Scientist: The target is a HEAT repeat domain-containing protein from a Cytophagales bacterium, possibly one domain of it: MDSFYKVISTRLMMKAELMAHLREHPEYFEEAVQLGLSLTDPFNWRAVWALREAYGKGNVRLLPYLDEIIDTLPKTKDGHQREWLKTVMPYPLNDEQEGKVFDICLTLWEQPGKAPAIRHSAFIFLARVIKKYPELWNELEPITDDEYLESLTPGVRHSVEKLLAKLKE

The starting design is a 74-residue minibinder: MTPAERRALRRRFRRAAFRISAQVHRAGPEDTPEVLADIERYYRRLRARPPDPAIAQHQRGMLDQVRARFLRQL

Predicted complex (target, then binder):
Amino acid sequence: MDSFYKVISTRLMMKAELMAHLREHPEYFEEAVQLGLSLTDPFNWRAVWALREAYGKGNVRLLPYLDEIIDTLPKTKDGHQREWLKTVMPYPLNDEQEGKVFDICLTLWEQPGKAPAIRHSAFIFLARVIKKYPELWNELEPITDDEYLESLTPGVRHSVEKLLAKLKE
Amino acid sequence: MTPAERRALRRRFRRAAFRISAQVHRAGPEDTPEVLADIERYYRRLRARPPDPAIAQHQRGMLDQVRARFLRQL
Repeated sequence: MDSFYKVISTRLMMKAELMAHLREHPEYFEEAVQLGLSLTDPFNWRAVWALREAYGKGNVRLLPYLDEIIDTLPKTKDGHQREWLKTVMPYPLNDEQEGKVFDICLTLWEQPGKAPAIRHSAFIFLARVIKKYPELWNELEPITDDEYLESLTPGVRHSVEKLLAKLKE
Repeated sequence: MTPAERRALRRRFRRAAFRISAQVHRAGPEDTPEVLADIERYYRRLRARPPDPAIAQHQRGMLDQVRARFLRQL
């Protein structure tokens, strides 16, 4: 039987076939988490993608790893960072975890040079937190002028402007 | 102040802002002395190490809103 690493690192399966294979191998979950936590392995992003796509969004088996994932998240970049952020966002975070992710998302959002898809995911999380704690709008508002919007793609900018309008209501 | 220093000051107060907001949402009437003391501690920190005026006004506004929301909940 092949290891999770061999399965994820080769291009022998189409996406649907790969997801079906991974679902038949629930024992790969731990290996996938450890690969996803690597900062250097070229397939770290693909492990995170597989965790979400094959084993499901909000899978309870990830709960024991949330603190480690959140602590790793600021050290990640590019596709690896995008995949972890998207994976963590749906979880019911405790106050400590949510505060850390809130700070991480503000940091990602305030960098116009970060990829628009990453900044978009960060902004969605920020809007969700501010809906719960409206006074935290004061932390986001100073970094929402045109300097922060002009580097977004048109679709992302439209989405952000809609969320901004709702936050100002 | 440099842009890096401004970002560091904002990050410092971001975590404090989140912490007090979450505390107020969890608080019951029995927590009132502790919550008010913690809110006053954050005001004191802001006065002791004021960031540039725009940031200070912004952070004071956030604390004012948290305090007002807590008092309405009582």

Where do they meet?

Colleague: On a largely helical target surface, where nonpolar Phe102, Leu106, Val129 and Leu136 and the loop residue Tyr133 lie among acidic residues such as Asp95, Asp103, Glu135 and Glu139. The binder presents its first and third helices. All structures and outcomes here are model predictions, untested by experiment.

Scientist: Each step is compared with the parent sequence, the best design so far. Does the binder substitution p.Phe18Trp enhance affinity?

Colleague: No, predicted affinity is greatly diminished. Phe18, on the first helix, nestles against the target's Asp95, Glu98, Gly99, Phe102, Val129, Tyr133 and Leu136. With tryptophan, no reliable complex emerges. Its double ring may be too large for that space.

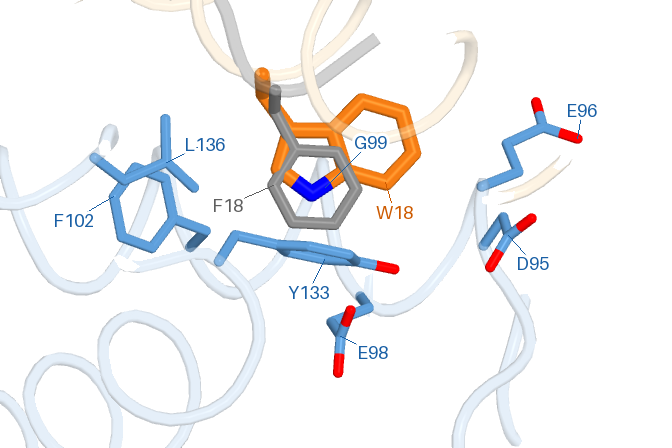
Binder p.Phe18Trp near target Gly99, Phe102 and Tyr133, with the old side chain gray, the new one orange and target residues blue. These views use one predicted model apiece and draw its polar contacts as dashes; the text goes by what most predictions agree on, which may be fewer bonds.

Scientist: What happens to binding with p.Arg15Phe?

Colleague: Predicted binding decreases. Arg15 rests against target Asp103, whereas the variant's placement is uncertain. A neutral ring probably suits that acidic neighbour less than a positive charge does.

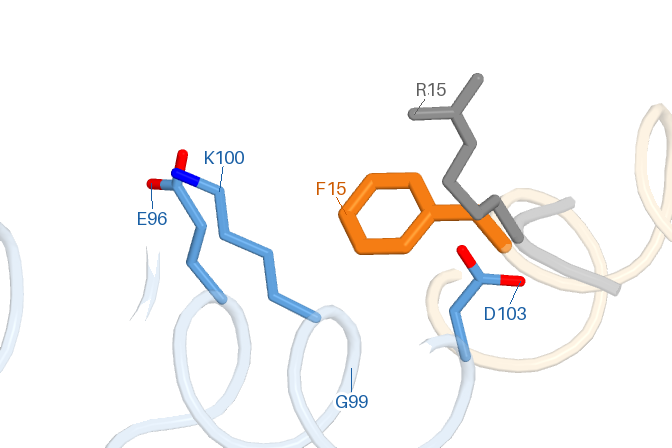
Binder p.Arg15Phe with target Gly99, Lys100 and Asp103.

Scientist: Would p.Phe18Asp tighten or loosen the grip?

Colleague: Loosen it sharply, the model predicts. The ring's contacts give way to no dependable arrangement. Aspartate would plausibly leave a cavity and bury a negative charge near target Asp95 and Glu98.

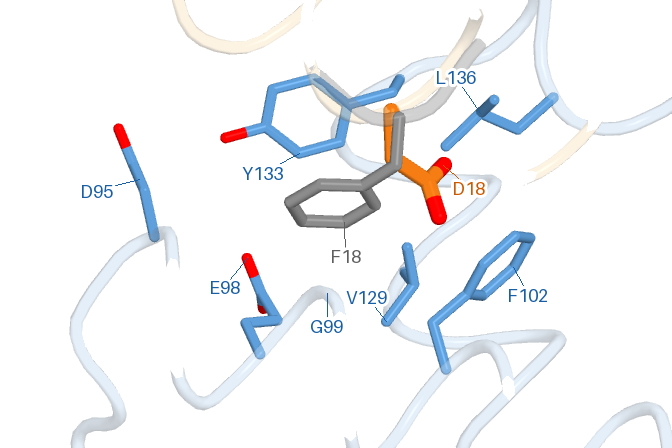
Binder p.Phe18Asp overlaid on the parent's pose, with target Asp95, Glu98 and Phe102.

Scientist: Is p.Arg14Lys good or bad for binding?

Colleague: Bad; predicted binding drops. Arg14 lies against target Leu106 and forms a salt bridge with Glu110, but the lysine variant cannot be placed reliably. The charge is unchanged, so arginine's reach and broad hydrogen-bonding tip may matter.

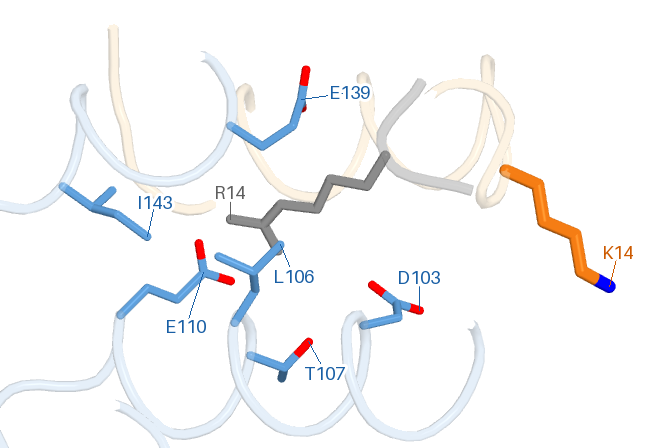
Binder p.Arg14Lys overlaid on the parent's pose, with target Leu106, Glu110 and Glu139.

Scientist: Do p.Arg10Lys and p.Arg11Glu together enhance affinity?

Colleague: No, predicted affinity is comparable. Lys10 keeps the salt bridge to target Glu110. Arg11 only grazes target Asp103 and Thr107, while Glu11 presses against Asp103 despite their like charges. Binder Arg15 also gains contact with target Lys100. The pair seems tolerated.

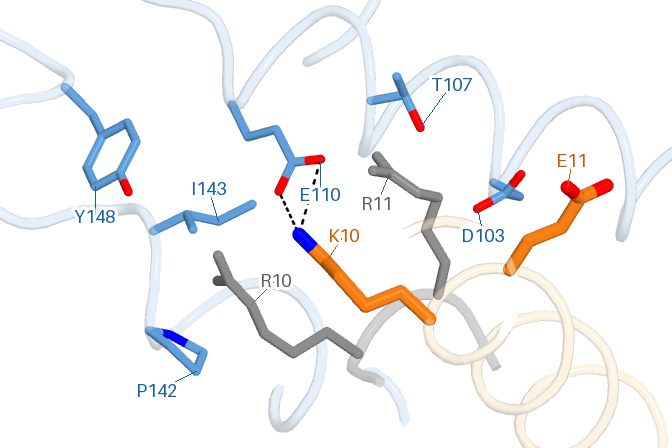
Binder p.Arg10Lys and p.Arg11Glu with target Asp103, Thr107 and Glu110.

Scientist: Suppose we introduce p.Ala17Arg and p.Phe18Gln. What happens?

Colleague: Computed binding decreases steeply. Ala17 originally touches target Glu139, and the variant has no trustworthy pose. Arginine might crowd that contact, or polar glutamine might replace the ring poorly; this step cannot separate them.

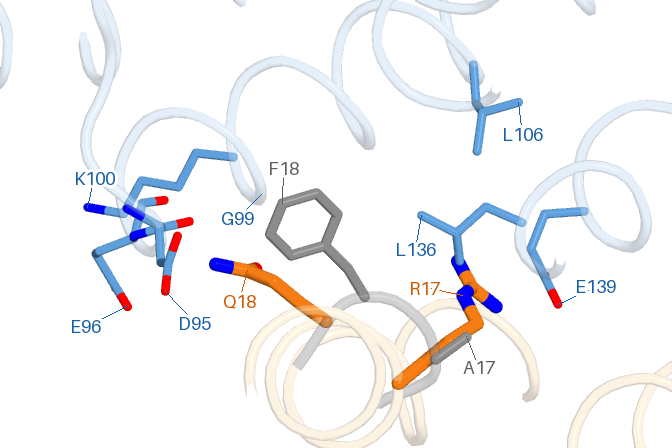
Binder p.Ala17Arg and p.Phe18Gln overlaid on the parent's pose, with target Gly99, Leu136 and Glu139.

Scientist: Would p.Phe18Ile with p.Ser21Ala tighten or loosen the grip?

Colleague: Loosen it greatly, by prediction. Both original residues touch target Tyr133, and the variant finds no convincing fit. Isoleucine is hydrophobic, but branching near the backbone may give it an unsuitable shape. Losing serine's hydroxyl could also contribute.

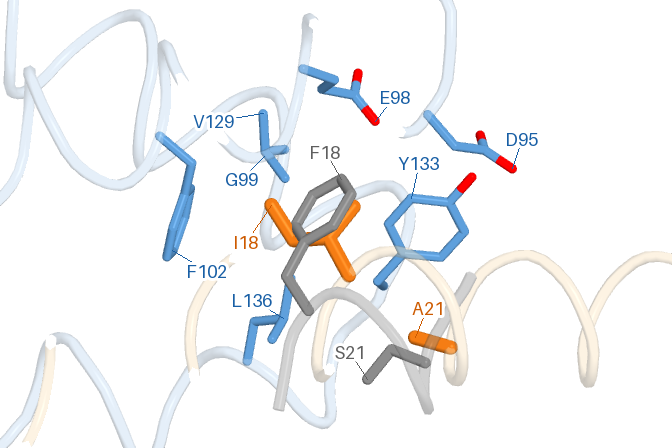
Binder p.Phe18Ile and p.Ser21Ala with target Phe102, Tyr133 and Leu136.

Scientist: Is p.Gln65Arg good news or bad?

Colleague: Neither; modelled binding holds steady. On the third helix, Gln65 hydrogen-bonds to target Asn138. Arginine keeps that bond and adds some packing there, so either long polar side chain appears adequate.

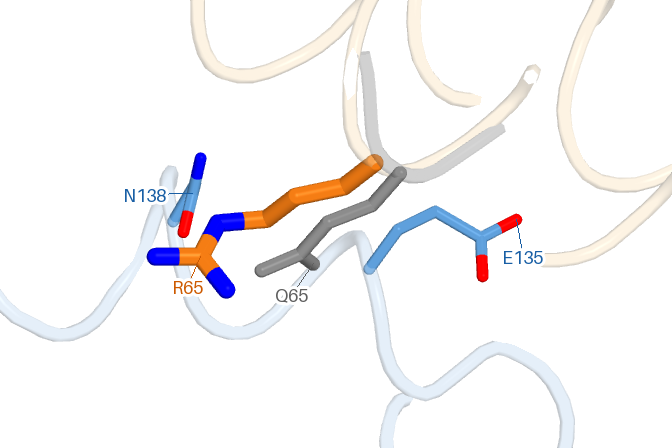
Binder p.Gln65Arg with target Glu135 and Asn138.

Scientist: Does p.Phe18Glu enhance affinity?

Colleague: No, it is predicted to be much diminished. Phenylalanine's packing is lost, with no credible pose replacing it. Glutamate reaches further than aspartate but likely pays the same price for bringing charge into a nonpolar pocket with an acidic rim.

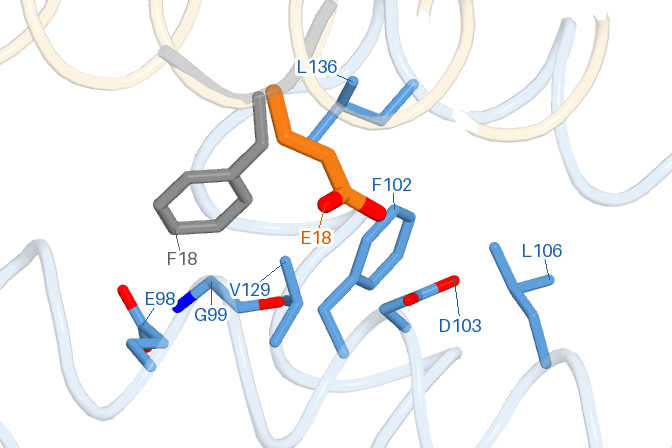
Binder p.Phe18Glu overlaid on the parent's pose, with target Glu98, Phe102 and Leu136.

Scientist: What does p.His25Asn do to binding?

Colleague: Predicted binding increases, and this becomes the parent sequence. Both residues lean on target Tyr133 from the first helix. A smaller amide may fit better beside that loop residue, though the unchanged contact doesn't explain the gain.

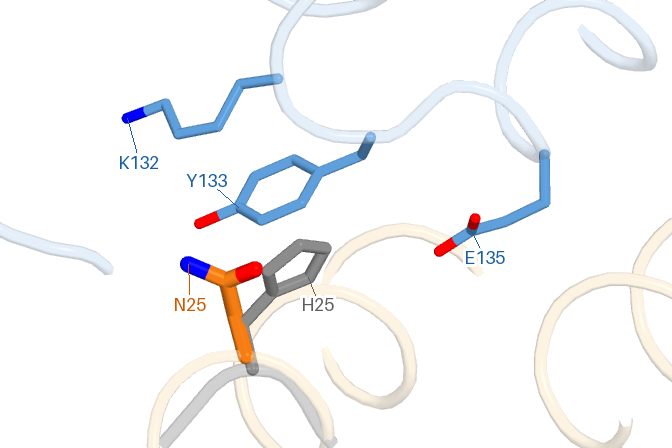
Binder p.His25Asn with target Lys132, Tyr133 and Glu135.

Scientist: Would p.Phe18Met tighten or loosen the grip?

Colleague: Neither, the model suggests, so the parent keeps Phe18. Methionine retains target Glu98, Gly99, Tyr133 and Leu136 but loses Phe102 and Val129. Binder Arg14 now touches Phe102 and trades its salt bridge from target Glu110 to Glu139. Binder Arg11 gains Asp103, while Ala17 and Ser21 lose Glu139 and Leu136, respectively. A flexible, unbranched hydrophobic chain apparently adapts to this pocket.

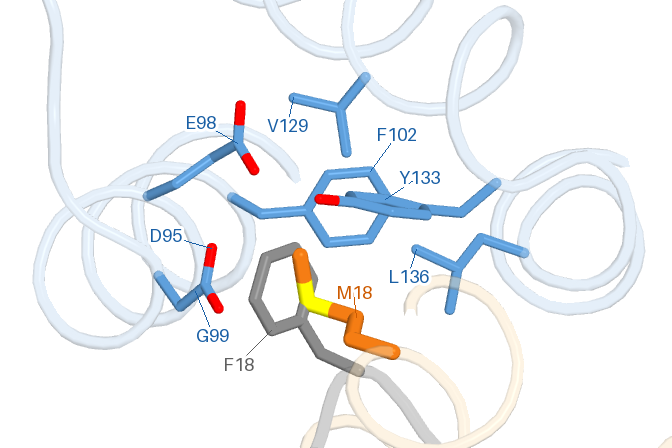
Binder p.Phe18Met with target Glu98, Gly99, Tyr133 and Leu136.

Scientist: Are p.Arg7Met and p.Phe18Leu together good or bad for binding?

Colleague: Bad; computed binding drops. Position 7 only brushes target Glu110 either way. Leu18 keeps target Tyr133 and Leu136 and gains Asp95, but loses Glu98, Gly99, Phe102 and Val129. Binder Arg14 loses its Glu110 bridge, while Arg10 gains one with Glu139. Poorer pocket filling is plausible, though the change at position 7 may share the cost.

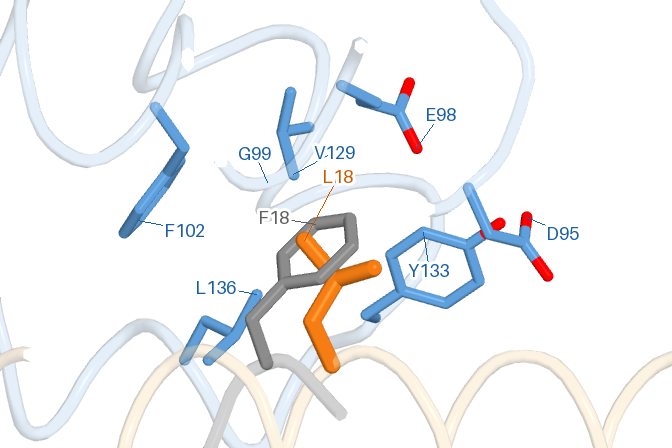
Binder p.Phe18Leu with target Asp95, Tyr133 and Leu136.

Scientist: Does p.Arg10His enhance affinity?

Colleague: No, it is expected to be comparable. In this parent, Arg10 touches target Pro142, while histidine has no lasting partner. Binder Ala17 also loses target Glu139, and His58 its hydrogen bond to Glu141. These contacts seem dispensable.

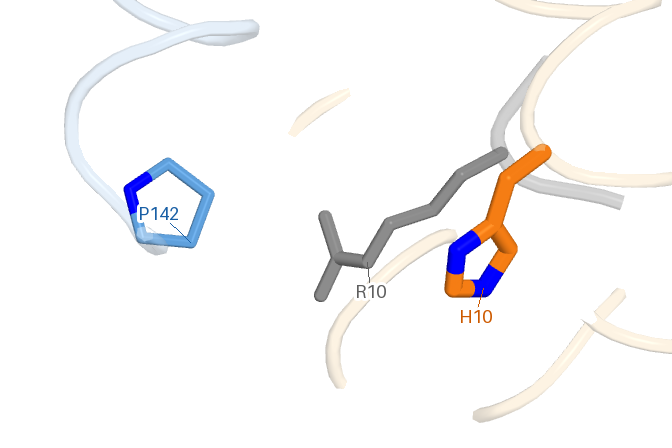
Binder p.Arg10His with target Pro142.

Scientist: What happens with p.Phe18Met and p.Gln59Phe together?

Colleague: Predicted binding increases, and both enter the parent sequence. Met18 and its neighbours rearrange as before. On the third helix, Gln59 hydrogen-bonds to target Glu139, whereas Phe59 makes no persistent target contact. Methionine alone is neutral, which points to Phe59 or the combination. The contacts don't reveal why.

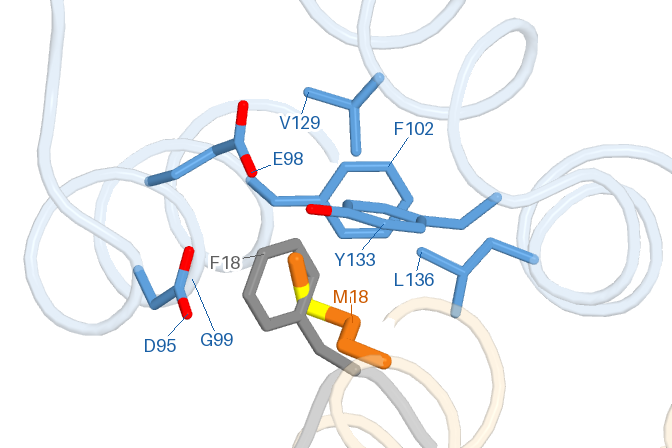
Binder p.Phe18Met with target Gly99, Phe102, Tyr133 and Leu136.

Scientist: Would p.Pro50Lys tighten or loosen the grip?

Colleague: Tighten it, the model predicts, so Lys50 is carried forward. Neither residue at this loop position stays in contact with the target, although binder Met62 shifts from target Leu136 to Glu135. Altered loop flexibility or added positive charge could help indirectly, but that is conjecture.

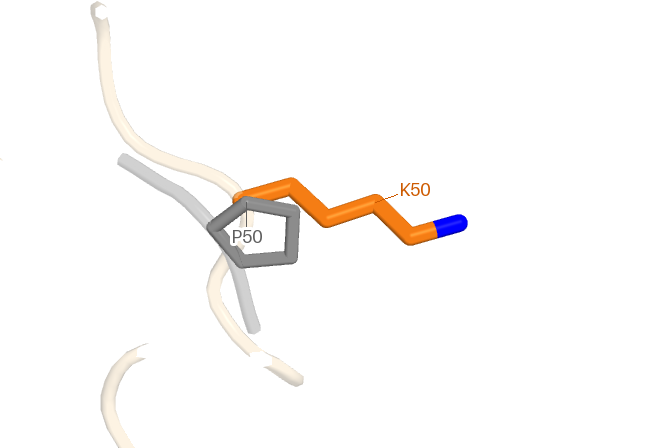
Binder p.Pro50Lys, with no target residue near enough to draw.

Scientist: Is p.Pro51Glu with p.Val66Ala good news or bad?

Colleague: Bad; predicted binding falls. Loop position 51 has no stable target contact before or after. Ala66, on the third helix, still touches target Glu135, and binder His58 and Met62 gain Glu139 and Leu136, respectively. Those contacts don't explain the fall. Reduced bulk at 66, lost loop rigidity or added negative charge might.

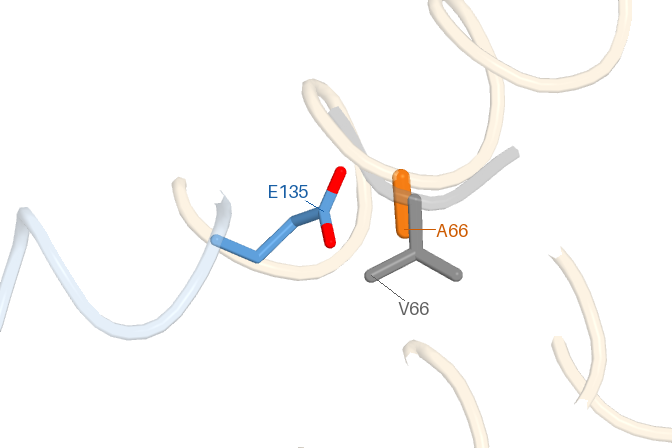
Binder p.Val66Ala with target Glu135.

Scientist: Do p.Arg26Asn and p.Val66Tyr enhance affinity?

Colleague: No, modelled affinity is greatly diminished. In the parent, Arg26 skims target Asp95 and Val66 meets Glu135; the variant has no reliable docking. Tyrosine may crowd the interface, but losing a positive charge near Asp95 could matter too.

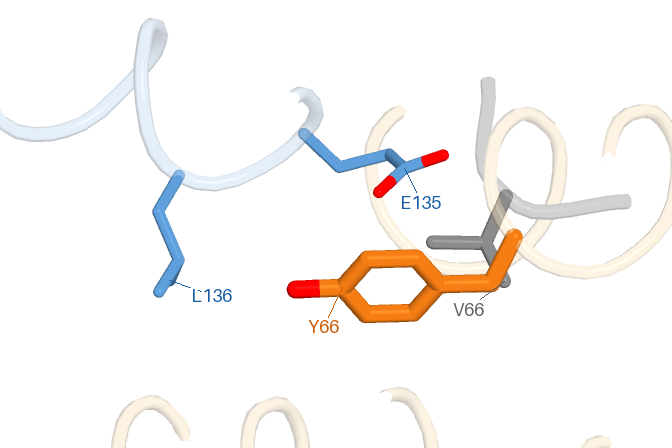
Binder p.Val66Tyr with target Glu135 and Leu136.

Scientist: What happens to binding with p.Arg7Lys?

Colleague: It is predicted to stay put, so the parent stands. Arg7 has no consistent partner here, while lysine hydrogen-bonds to target Thr107. A bond at the interface's edge may gain little over bonding to water.

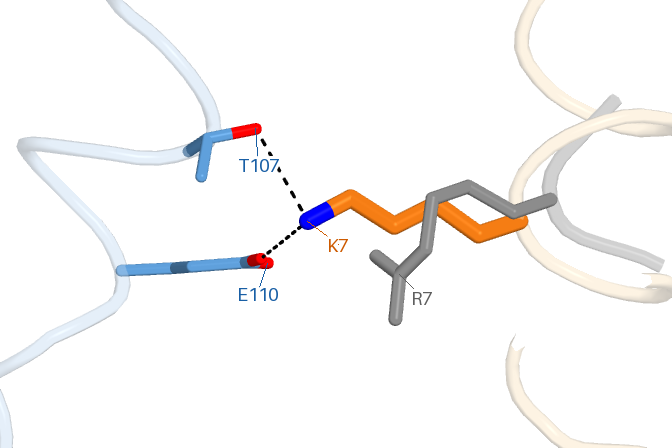
Binder p.Arg7Lys with target Thr107 and Glu110.

Scientist: Which design is best overall?

Colleague: The one carrying p.Phe18Met, p.His25Asn, p.Pro50Lys and p.Gln59Phe, with a confidently modelled interface and far better predicted binding than the start: MTPAERRALRRRFRRAAMRISAQVNRAGPEDTPEVLADIERYYRRLRARKPDPAIAQHFRGMLDQVRARFLRQL

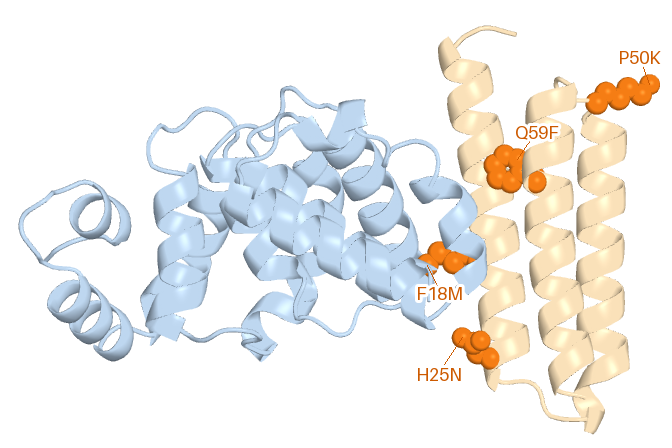
The final complex, with the target pale blue, the binder pale orange and side chains that differ from the start as orange spheres.

Scientist: So what does this target want from a binder?

Colleague: The predictions favor phenylalanine or methionine at binder position 18, against target Gly99, Tyr133 and Leu136. They disfavor tryptophan and acidic residues there. Leucine, isoleucine and glutamine also fare poorly, though only alongside other substitutions.

They favor arginine at 14 and 15, where both end up forming salt bridges with target Asp103, and Arg14 with Glu139 too. Lysine at 14 and phenylalanine at 15 lower predicted binding. Binder Ser21, Ala22 and Asn25 line target Tyr133, with asparagine preferred to histidine; in the final model it also hydrogen-bonds to the backbone of target Lys132.

On the third helix, binder Met62, Val66 and Arg69 meet target Glu135, and glutamine or arginine at 65 can bond to Asn138. Keeping valine at 66 is the cautious choice, since both replacements come in pairs that lose ground. Positions 7, 10 and 11 look more forgiving. The predictions also favor Lys50, and Phe59 alongside Met18, although neither Lys50 nor Phe59 holds the target directly.